The binder covered a largely helical face of the target, mitochondrial glutaredoxin-related protein 5 from Dorylaimia. Leucine, phenylalanine and methionine side chains gave this surface a hydrophobic middle, bordered by polar and charged residues. The binder was a helical miniprotein of 63 residues.

Target sequence: MAKNLPGRLFGKTSAITMFFLPKVKSDKVVAFIKGVPEQPMCGFSKLVVQILDMHGVKFTSFDVLENDSLRRNMKLYSNWPTFPQVFIDGKLVGGADIMLEMHKNKELVQLLEKVGIKSAYSNEEGHLTNMDQVSIDS

Starting binder sequence: EPRRLSPENQAYADRVYKEIRASNARRIRRAGRAGDPELIARYERIAEGEYEVIREILLRKQQ

Here is the predicted structure of the unmutated complex.
Amino acid sequence: MAKNLPGRLFGKTSAITMFFLPKVKSDKVVAFIKGVPEQPMCGFSKLVVQILDMHGVKFTSFDVLENDSLRRNMKLYSNWPTFPQVFIDGKLVGGADIMLEMHKNKELVQLLEKVGIKSAYSNEEGHLTNMDQVSIDS
Amino acid sequence: EPRRLSPENQAYADRVYKEIRASNARRIRRAGRAGDPELIARYERIAEGEYEVIREILLRKQQ
Repeated sequence: MAKNLPGRLFGKTSAITMFFLPKVKSDKVVAFIKGVPEQPMCGFSKLVVQILDMHGVKFTSFDVLENDSLRRNMKLYSNWPTFPQVFIDGKLVGGADIMLEMHKNKELVQLLEKVGIKSAYSNEEGHLTNMDQVSIDS
Repeated sequence: EPRRLSPENQAYADRVYKEIRASNARRIRRAGRAGDPELIARYERIAEGEYEVIREILLRKQQ
């Protein structure tokens, strides 16, 4: 079992993987953002939170402003230079621009369904109208 | 170089911005029913500014 790593656990790459892999696998949807979902600290992070919220997706988030080490090392782990960073089923999907594009093209709905998440947009555009009533009023 | 969104991207920006505003309005109404004025104010602050981010993203994609 063991420490039989593919290419072995060497140097910072191994330490970075050991640190981040549990985080990106902690939920089906994981977002590394600036701030928290209730108070995003940049417009791109805010947009990702809004898109996920519109789809009704439960997600776990990590605030990269919590410390500089988290922020720097996450870029090395993902090989992606900016935040936000969204992971679905442990795989990097992208940032705000990718999420917006996937929302536009219905690709996000398809990806969420592939990993077992029912999106508010699963029944196309009509479903969004129903979400307007469900989440606020009783 | 386009400084303007294409008609298609303009329509999408307007639509998705409206979707975001509706989602935020639902969250604000829920916070109001819970009687939490600080949370209401927070969501109102969060609701602003998204249009310029959307516009910037879509302008880059037109390149």

All structures and outcomes described here were computed by a structure prediction model, and none was tested in the laboratory.

At the start, the binder's first helix ran past target residues K104, H103, L100, M54 and Q50, while its third helix lay against G43, F44, L47, A96, D97 and L100. The second helix met target K46. Each candidate carried one substitution and was compared with the baseline, the best design up to that point.

## Candidate 1: K61→H

Replacing K61, in the binder's third helix, with histidine left computed binding essentially unchanged. The lysine had formed a salt bridge with target E101 and a hydrogen bond to the backbone of target D97. Histidine, shorter and mostly uncharged, gave up the salt bridge but still hydrogen-bonded to D97, and binder R27 came to rest against target D53. The ion pair therefore seemed dispensable, at least with another polar contact available. The baseline kept its lysine.

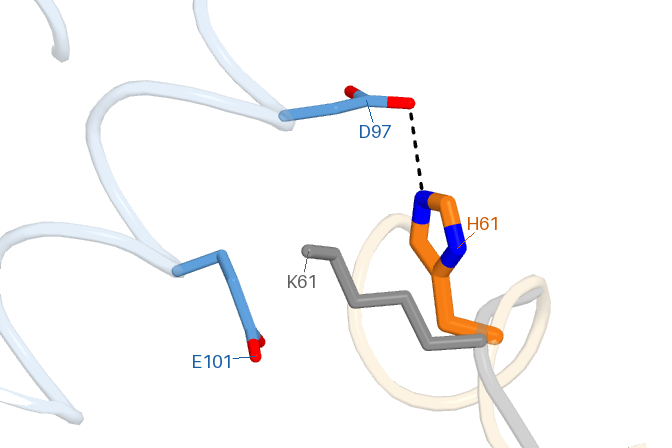
K61→H beside target D97 and E101, with the old side chain in gray, the new one in orange and the target's residues in blue. Here and below, any dashes link polar atoms that lie close in one sampled model; the text goes by what most predictions agree on, which may be fewer bonds.

## Candidate 2: I54→F

With phenylalanine in place of I54 in the third helix, predicted affinity was much lower. The isoleucine had packed against target L47, in the hydrophobic middle of the site. The model could not place the variant with confidence, so its contacts were uncertain. Both residues are hydrophobic, which suggested a problem of shape: a broad, rigid ring may not have fitted where a compact branched chain did. The substitution was discarded.

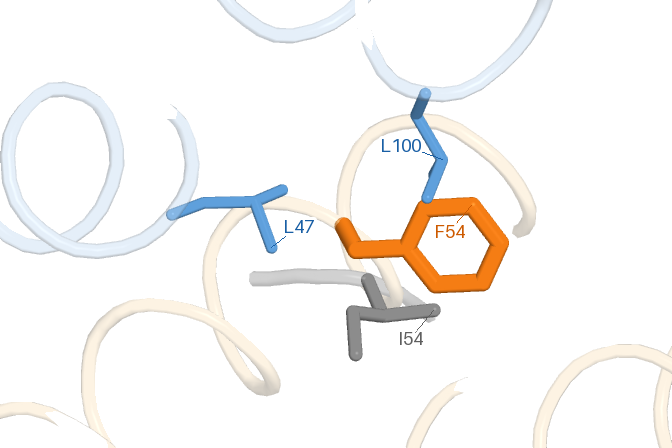
I54→F near target L47 and L100, with the variant laid onto the earlier design's pose.

## Candidate 3: V53→H

The substitution V53→H, also in the third helix, was computed to be unfavorable. Valine had nestled against target G43, F44 and L47, whereas histidine reached G43 and F44 but lost L47. Glycine has no side chain and lets a partner approach closely, and a small nonpolar residue probably suited that close approach better than a larger, polar ring. V53 stayed.

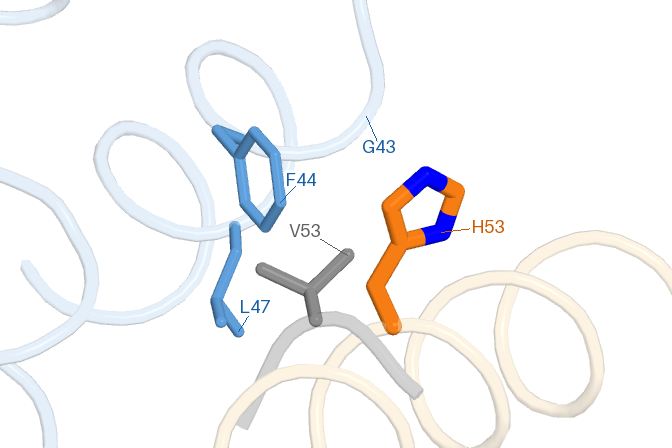
V53→H with target G43, F44 and L47.

## Candidate 4: S23→R

Arginine at position 23 of the first helix made the binder far less likely to bind, by the model. The serine had only grazed target Q50, D53 and M54, and no reliable arrangement of the complex emerged once it was replaced. Although an arginine near D53 might have been expected to form a salt bridge, there may have been too little room for so long a charged chain. The serine was retained.

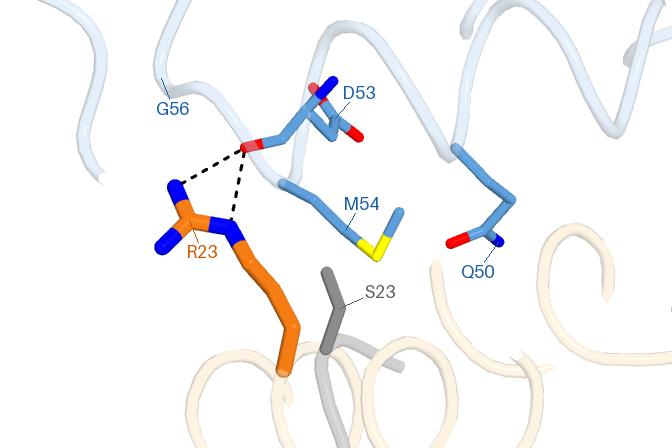
S23→R with target Q50, D53, M54 and G56.

## Candidate 5: I20→V

Computed binding went down sharply when I20, in the first helix, was shortened to valine. Isoleucine had packed against target Q50 and M54, while the valine variant had no dependable docked position. The two side chains differ by a single methylene group, so reach may have mattered here, although the uncertain structure could not confirm that explanation. The baseline again stood.

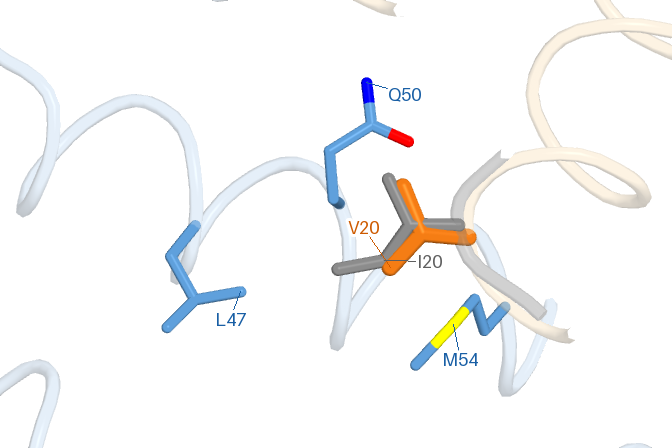
I20→V among target L47, Q50 and M54.

## Candidate 6: E50→T

Exchanging the binder's E50, in the third helix, for threonine gave higher predicted affinity. The glutamate had lain against target K46 and hydrogen-bonded to target Q50. Threonine preserved a hydrogen bond to Q50 and also packed against it, and binder R27 settled onto target D53.

Threonine offers a hydroxyl and a methyl group close to the backbone, so it can provide polar and nonpolar contact in a small space. It is also less costly to shield from water than a carboxylate, which may have helped. This candidate became the baseline.

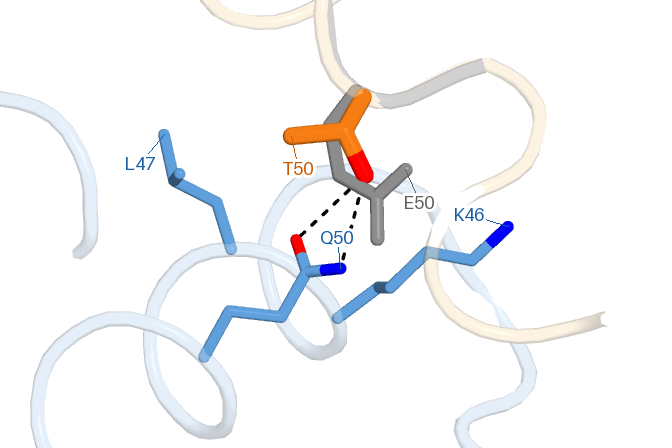
E50→T with target K46, L47 and Q50.

## Candidate 7: L58→I

The third-helix substitution L58→I was inferior to the new baseline by the score. Leucine had packed against target L100, but isoleucine made only glancing contact with it. The two are isomers: leucine branches farther from the backbone, and that probably put its methyl groups where L100 could meet them. Equal size and hydrophobicity did not make them interchangeable, and L58 was kept.

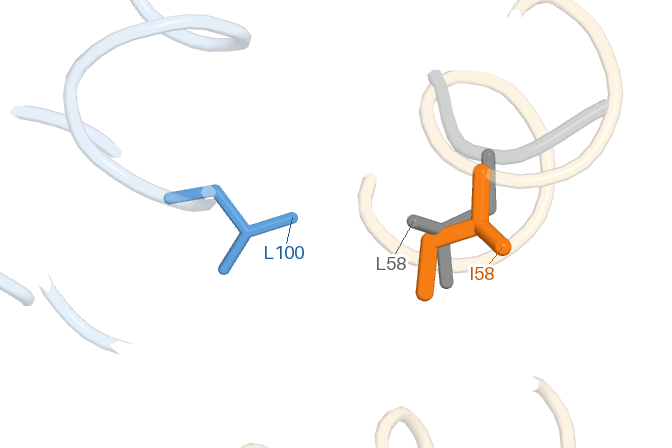
L58→I next to target L100.

## Candidate 8: I20→M

Methionine in place of binder I20 made no appreciable difference to predicted affinity. It maintained the packing against target Q50 and M54 and extended to L47, while binder T50 lost its packing against Q50. One contact may thus have offset the other. Taken with the valine result, this suggested that position 20 needed at least the reach of isoleucine and could accept a longer, flexible chain. Isoleucine remained in the baseline.

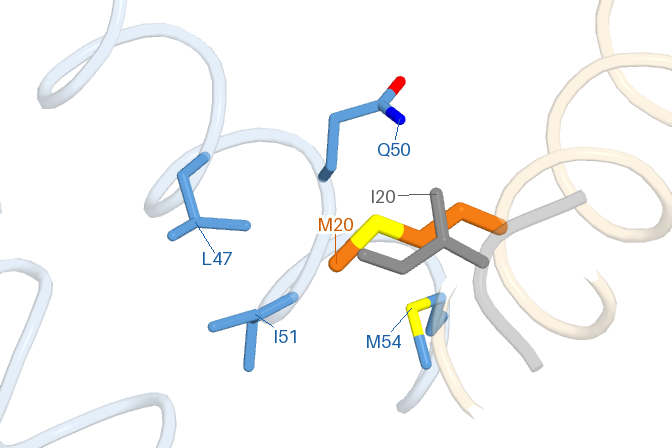
I20→M with target L47, Q50, I51 and M54.

## Candidate 9: E19→K

Reversing the charge in the first helix with E19→K lowered computed binding. Glutamate had hydrogen-bonded to target H103 and rested against target Y121. Lysine still lay against the tyrosine, but the bond to H103 disappeared. A carboxylate can accept a hydrogen bond from histidine and a charged amino group cannot, which offered a plausible reason for the decline. The glutamate was preserved.

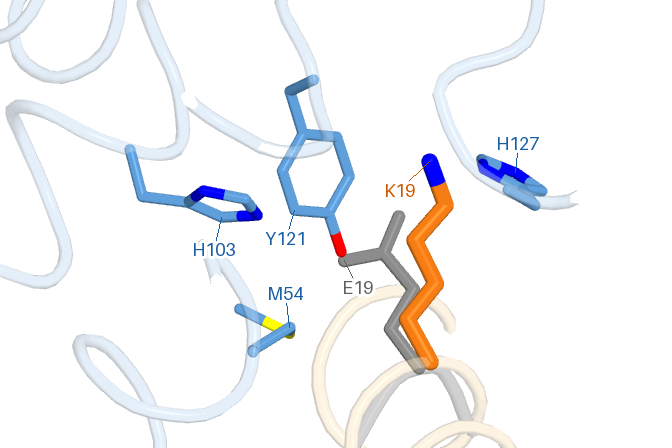
E19→K with target M54, H103, Y121 and H127.

## Candidate 10: R26→A

Trimming R26 of the first helix to alanine was computed to be roughly neutral. The arginine had leaned on target M131, near the C-terminus of the target, and alanine had no lasting contact with the target at all. This outlying interaction apparently contributed little, as is often true of long, mobile side chains at the edge of an interface. The substitution was not adopted.

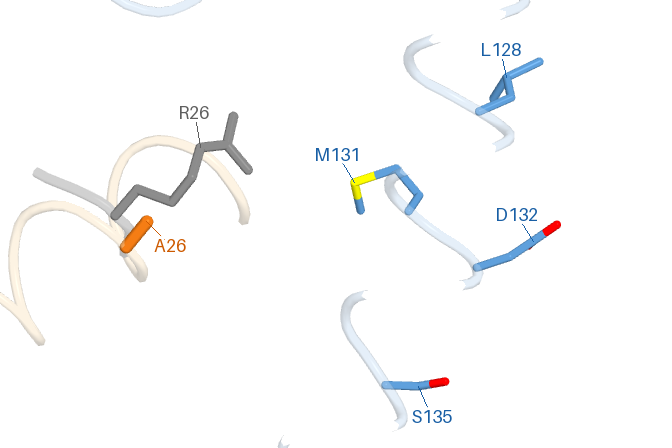
R26→A near target L128, M131, D132 and S135.

## Candidate 11: I46→M

Computed binding went up when the binder's I46, in the second helix, became methionine. In the baseline, isoleucine had packed against target P40, K46 and Q50, with its backbone hydrogen-bonded to Q50. Methionine retained all of these interactions and also reached target V49. Its longer, unbranched chain probably followed the surface more easily, covering additional nonpolar area without giving up existing contacts. M46 was carried forward alongside T50.

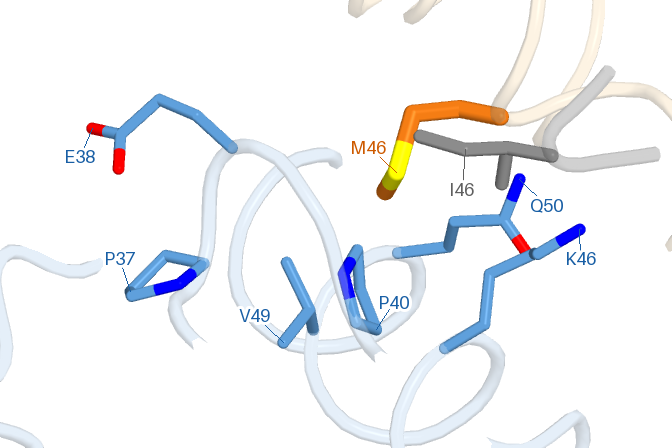
I46→M with target P37, E38, P40, K46, V49 and Q50.

## Candidate 12: R29→E

The charge reversal R29→E, in the first helix, scored about level with the baseline. Neither arginine nor glutamate made a persistent contact with the target. With no partner across the interface, the sign of the charge seemed to matter little, and the baseline was left as it was.

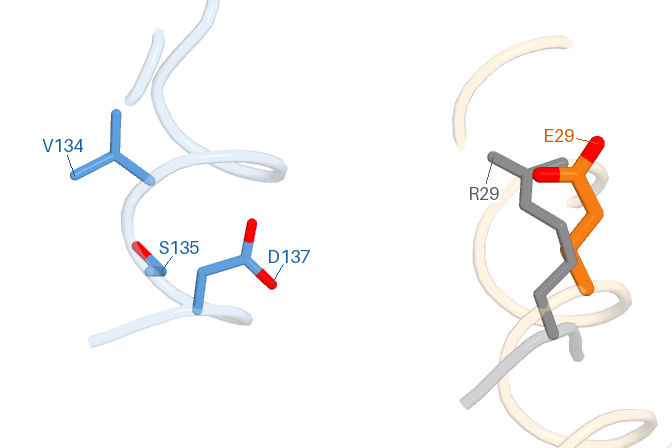
R29→E in the vicinity of target V134, S135 and D137.

## Candidate 13: R29→D

With aspartate at binder position 29, predicted affinity was again about the same. Like the arginine it replaced, this short acidic residue did not engage the target in any sustained way. The results together suggested that the position was tolerant of both charge and length. R29 was kept.

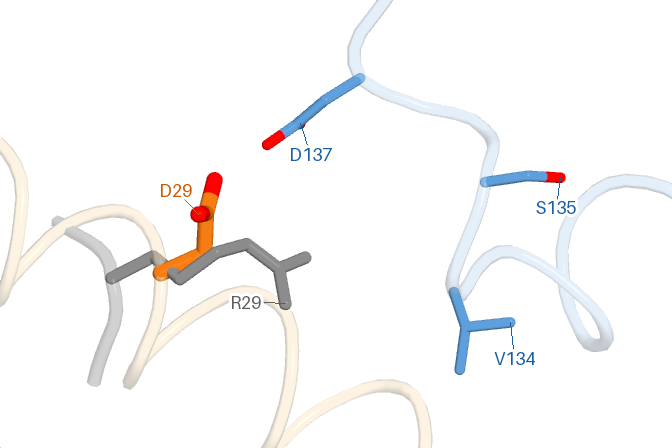
R29→D in the vicinity of target V134, S135 and D137.

## Candidate 14: N24→Y

Tyrosine in place of N24, in the first helix, made the binder more likely to bind, by the model. Asparagine had hydrogen-bonded to target Q50 in the starting design but by this stage only brushed it. Tyrosine packed against target Q50 and D53 and hydrogen-bonded to D53, its ring and hydroxyl being well suited to a polar surface that asparagine had scarcely reached.

Other contacts shifted too. Binder R42 gained a salt bridge with target E38, binder R45 hydrogen-bonded to the backbone of E38, and binder T50 packed against target K46. Meanwhile, binder R27 lost its salt bridge with target D53, and binder V53 lost its packing on target L47. The benefit may therefore have come partly from a resettling of the wider interface. Y24 joined M46 and T50 in the baseline.

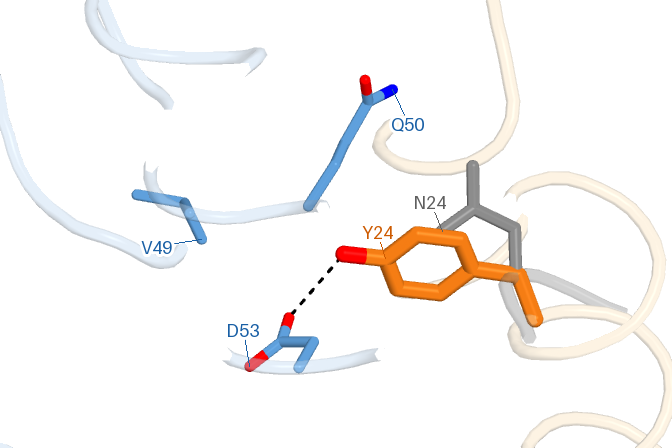
N24→Y with target V49, Q50 and D53.

## Candidate 15: E8→M

Near the start of the first helix, E8→M had little effect on computed binding. The glutamate's salt bridge with target K104 vanished, and methionine found no stable contact in its place. Binder Y12 also lost its hydrogen bond to the backbone of target L100 and its packing on H103, and binder E19 no longer packed against target Y121. Binder V53, however, regained target L47. The salt bridge may have been worth little because water competes well for charges at the rim of an interface. The baseline kept E8.

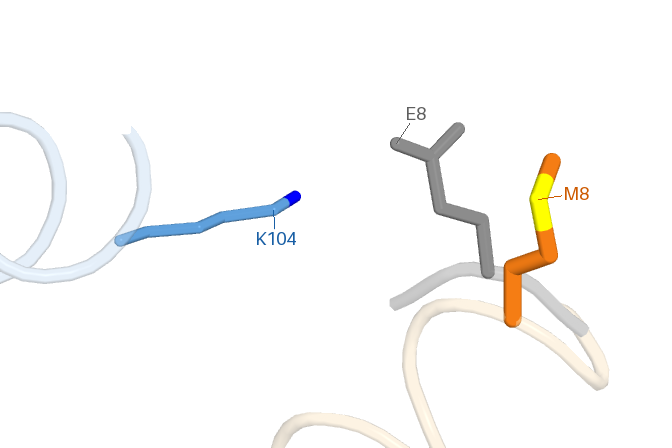
E8→M beside target K104.

## Candidate 16: E56→A

The candidate carrying E56→A in the third helix was about as likely to bind as the baseline, by the model. Although its neighbor I57 packed against target F44, position 56 made no consistent contact as either glutamate or alanine. Removing the charge apparently neither cost an interaction nor relieved an unfavorable one. The change was not taken forward.

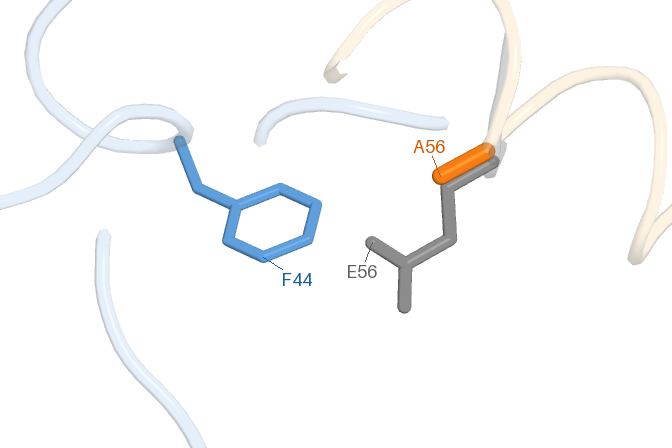
E56→A near target F44.

## Candidate 17: S23→T

Predicted affinity held steady when binder S23 was replaced by threonine. Serine by now packed against target M54, and threonine did the same, while binder R27 recovered its salt bridge with target D53 to no clear benefit. Set beside the arginine result, this suggested that the position had room for an extra methyl group but not for a long charged chain. Serine stayed in place.

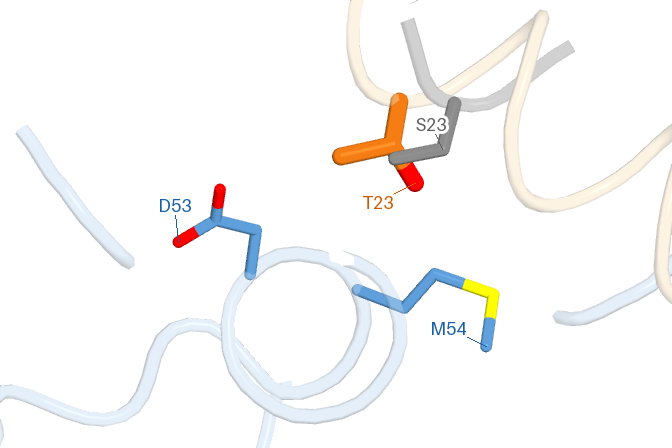
S23→T with target D53 and M54.

## Candidate 18: Y12→A

Cutting Y12 of the first helix back to alanine produced a candidate comparable to the baseline by the score. Tyrosine had packed against target L100, H103 and K104 and hydrogen-bonded to the backbones of L100 and K104. Alanine only packed against K104. Binder E8 also lost its salt bridge with target K104, and binder E19 its hydrogen bond to target Y121.

In exchange, binder residues V16, L58 and K61 gained packing against target H103, K104 and E101, respectively. These neighbors may have compensated for the missing ring, so a well-connected residue was not necessarily an essential one. The baseline retained Y12.

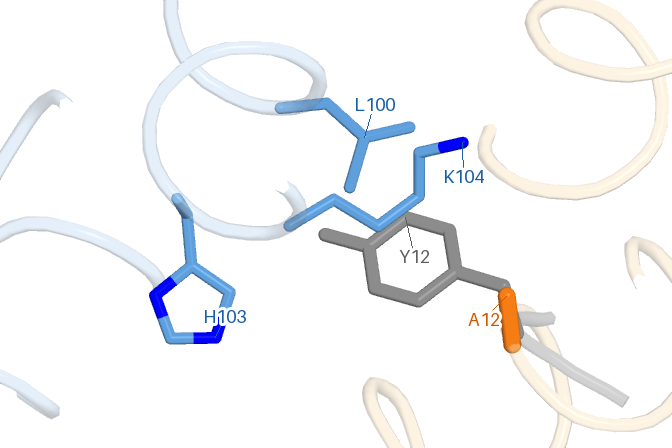
Y12→A with target L100, H103 and K104.

## The resulting design

The best design overall was candidate 14, which carried N24→Y/I46→M/E50→T. Its predicted affinity was much higher than that of the starting binder, and its interface was modelled with confidence.

Final binder sequence: EPRRLSPENQAYADRVYKEIRASYARRIRRAGRAGDPELIARYERMAEGTYEVIREILLRKQQ

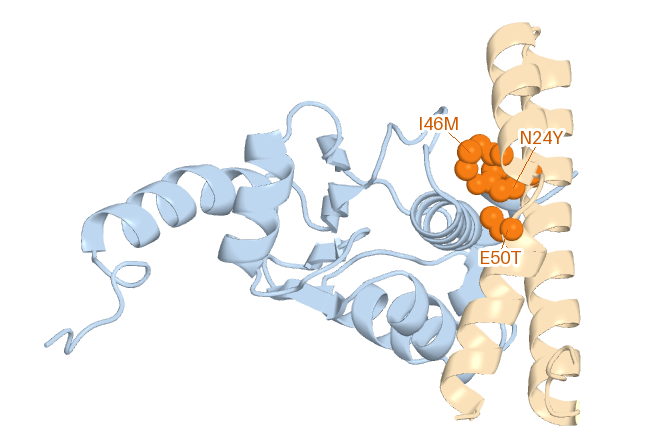
The whole final complex, with the target in pale blue, the binder in pale orange and the side chains that differ from the start as orange spheres.

## What the predictions favored

The predictions favored closely fitted aliphatic side chains over the target's hydrophobic middle: binder V53 against G43 and F44, I54 against L47, L58 against L100, and isoleucine or methionine at position 20 against Q50 and M54. Binder V16 and I57 also packed on this surface but were never varied.

The computed gains all came around target Q50. They called for a small, neutral hydrogen-bonding residue at binder position 50, a flexible hydrophobic chain at 46 that reached target V49, and a tyrosine at 24 that engaged target D53. Glutamate was preferred to lysine at binder position 19, opposite target H103, and position 23 suited a small residue such as serine or threonine.

The changes to avoid, according to the model, were phenylalanine at binder position 54, histidine at 53, isoleucine at 58, valine at 20, arginine at 23 and lysine at 19. Positions 8, 12, 26, 29, 56 and 61 each tolerated the individual substitutions tried. On this target, predicted binding depended more on side-chain fit in and beside the hydrophobic patch than on the salt bridges tested at its rim.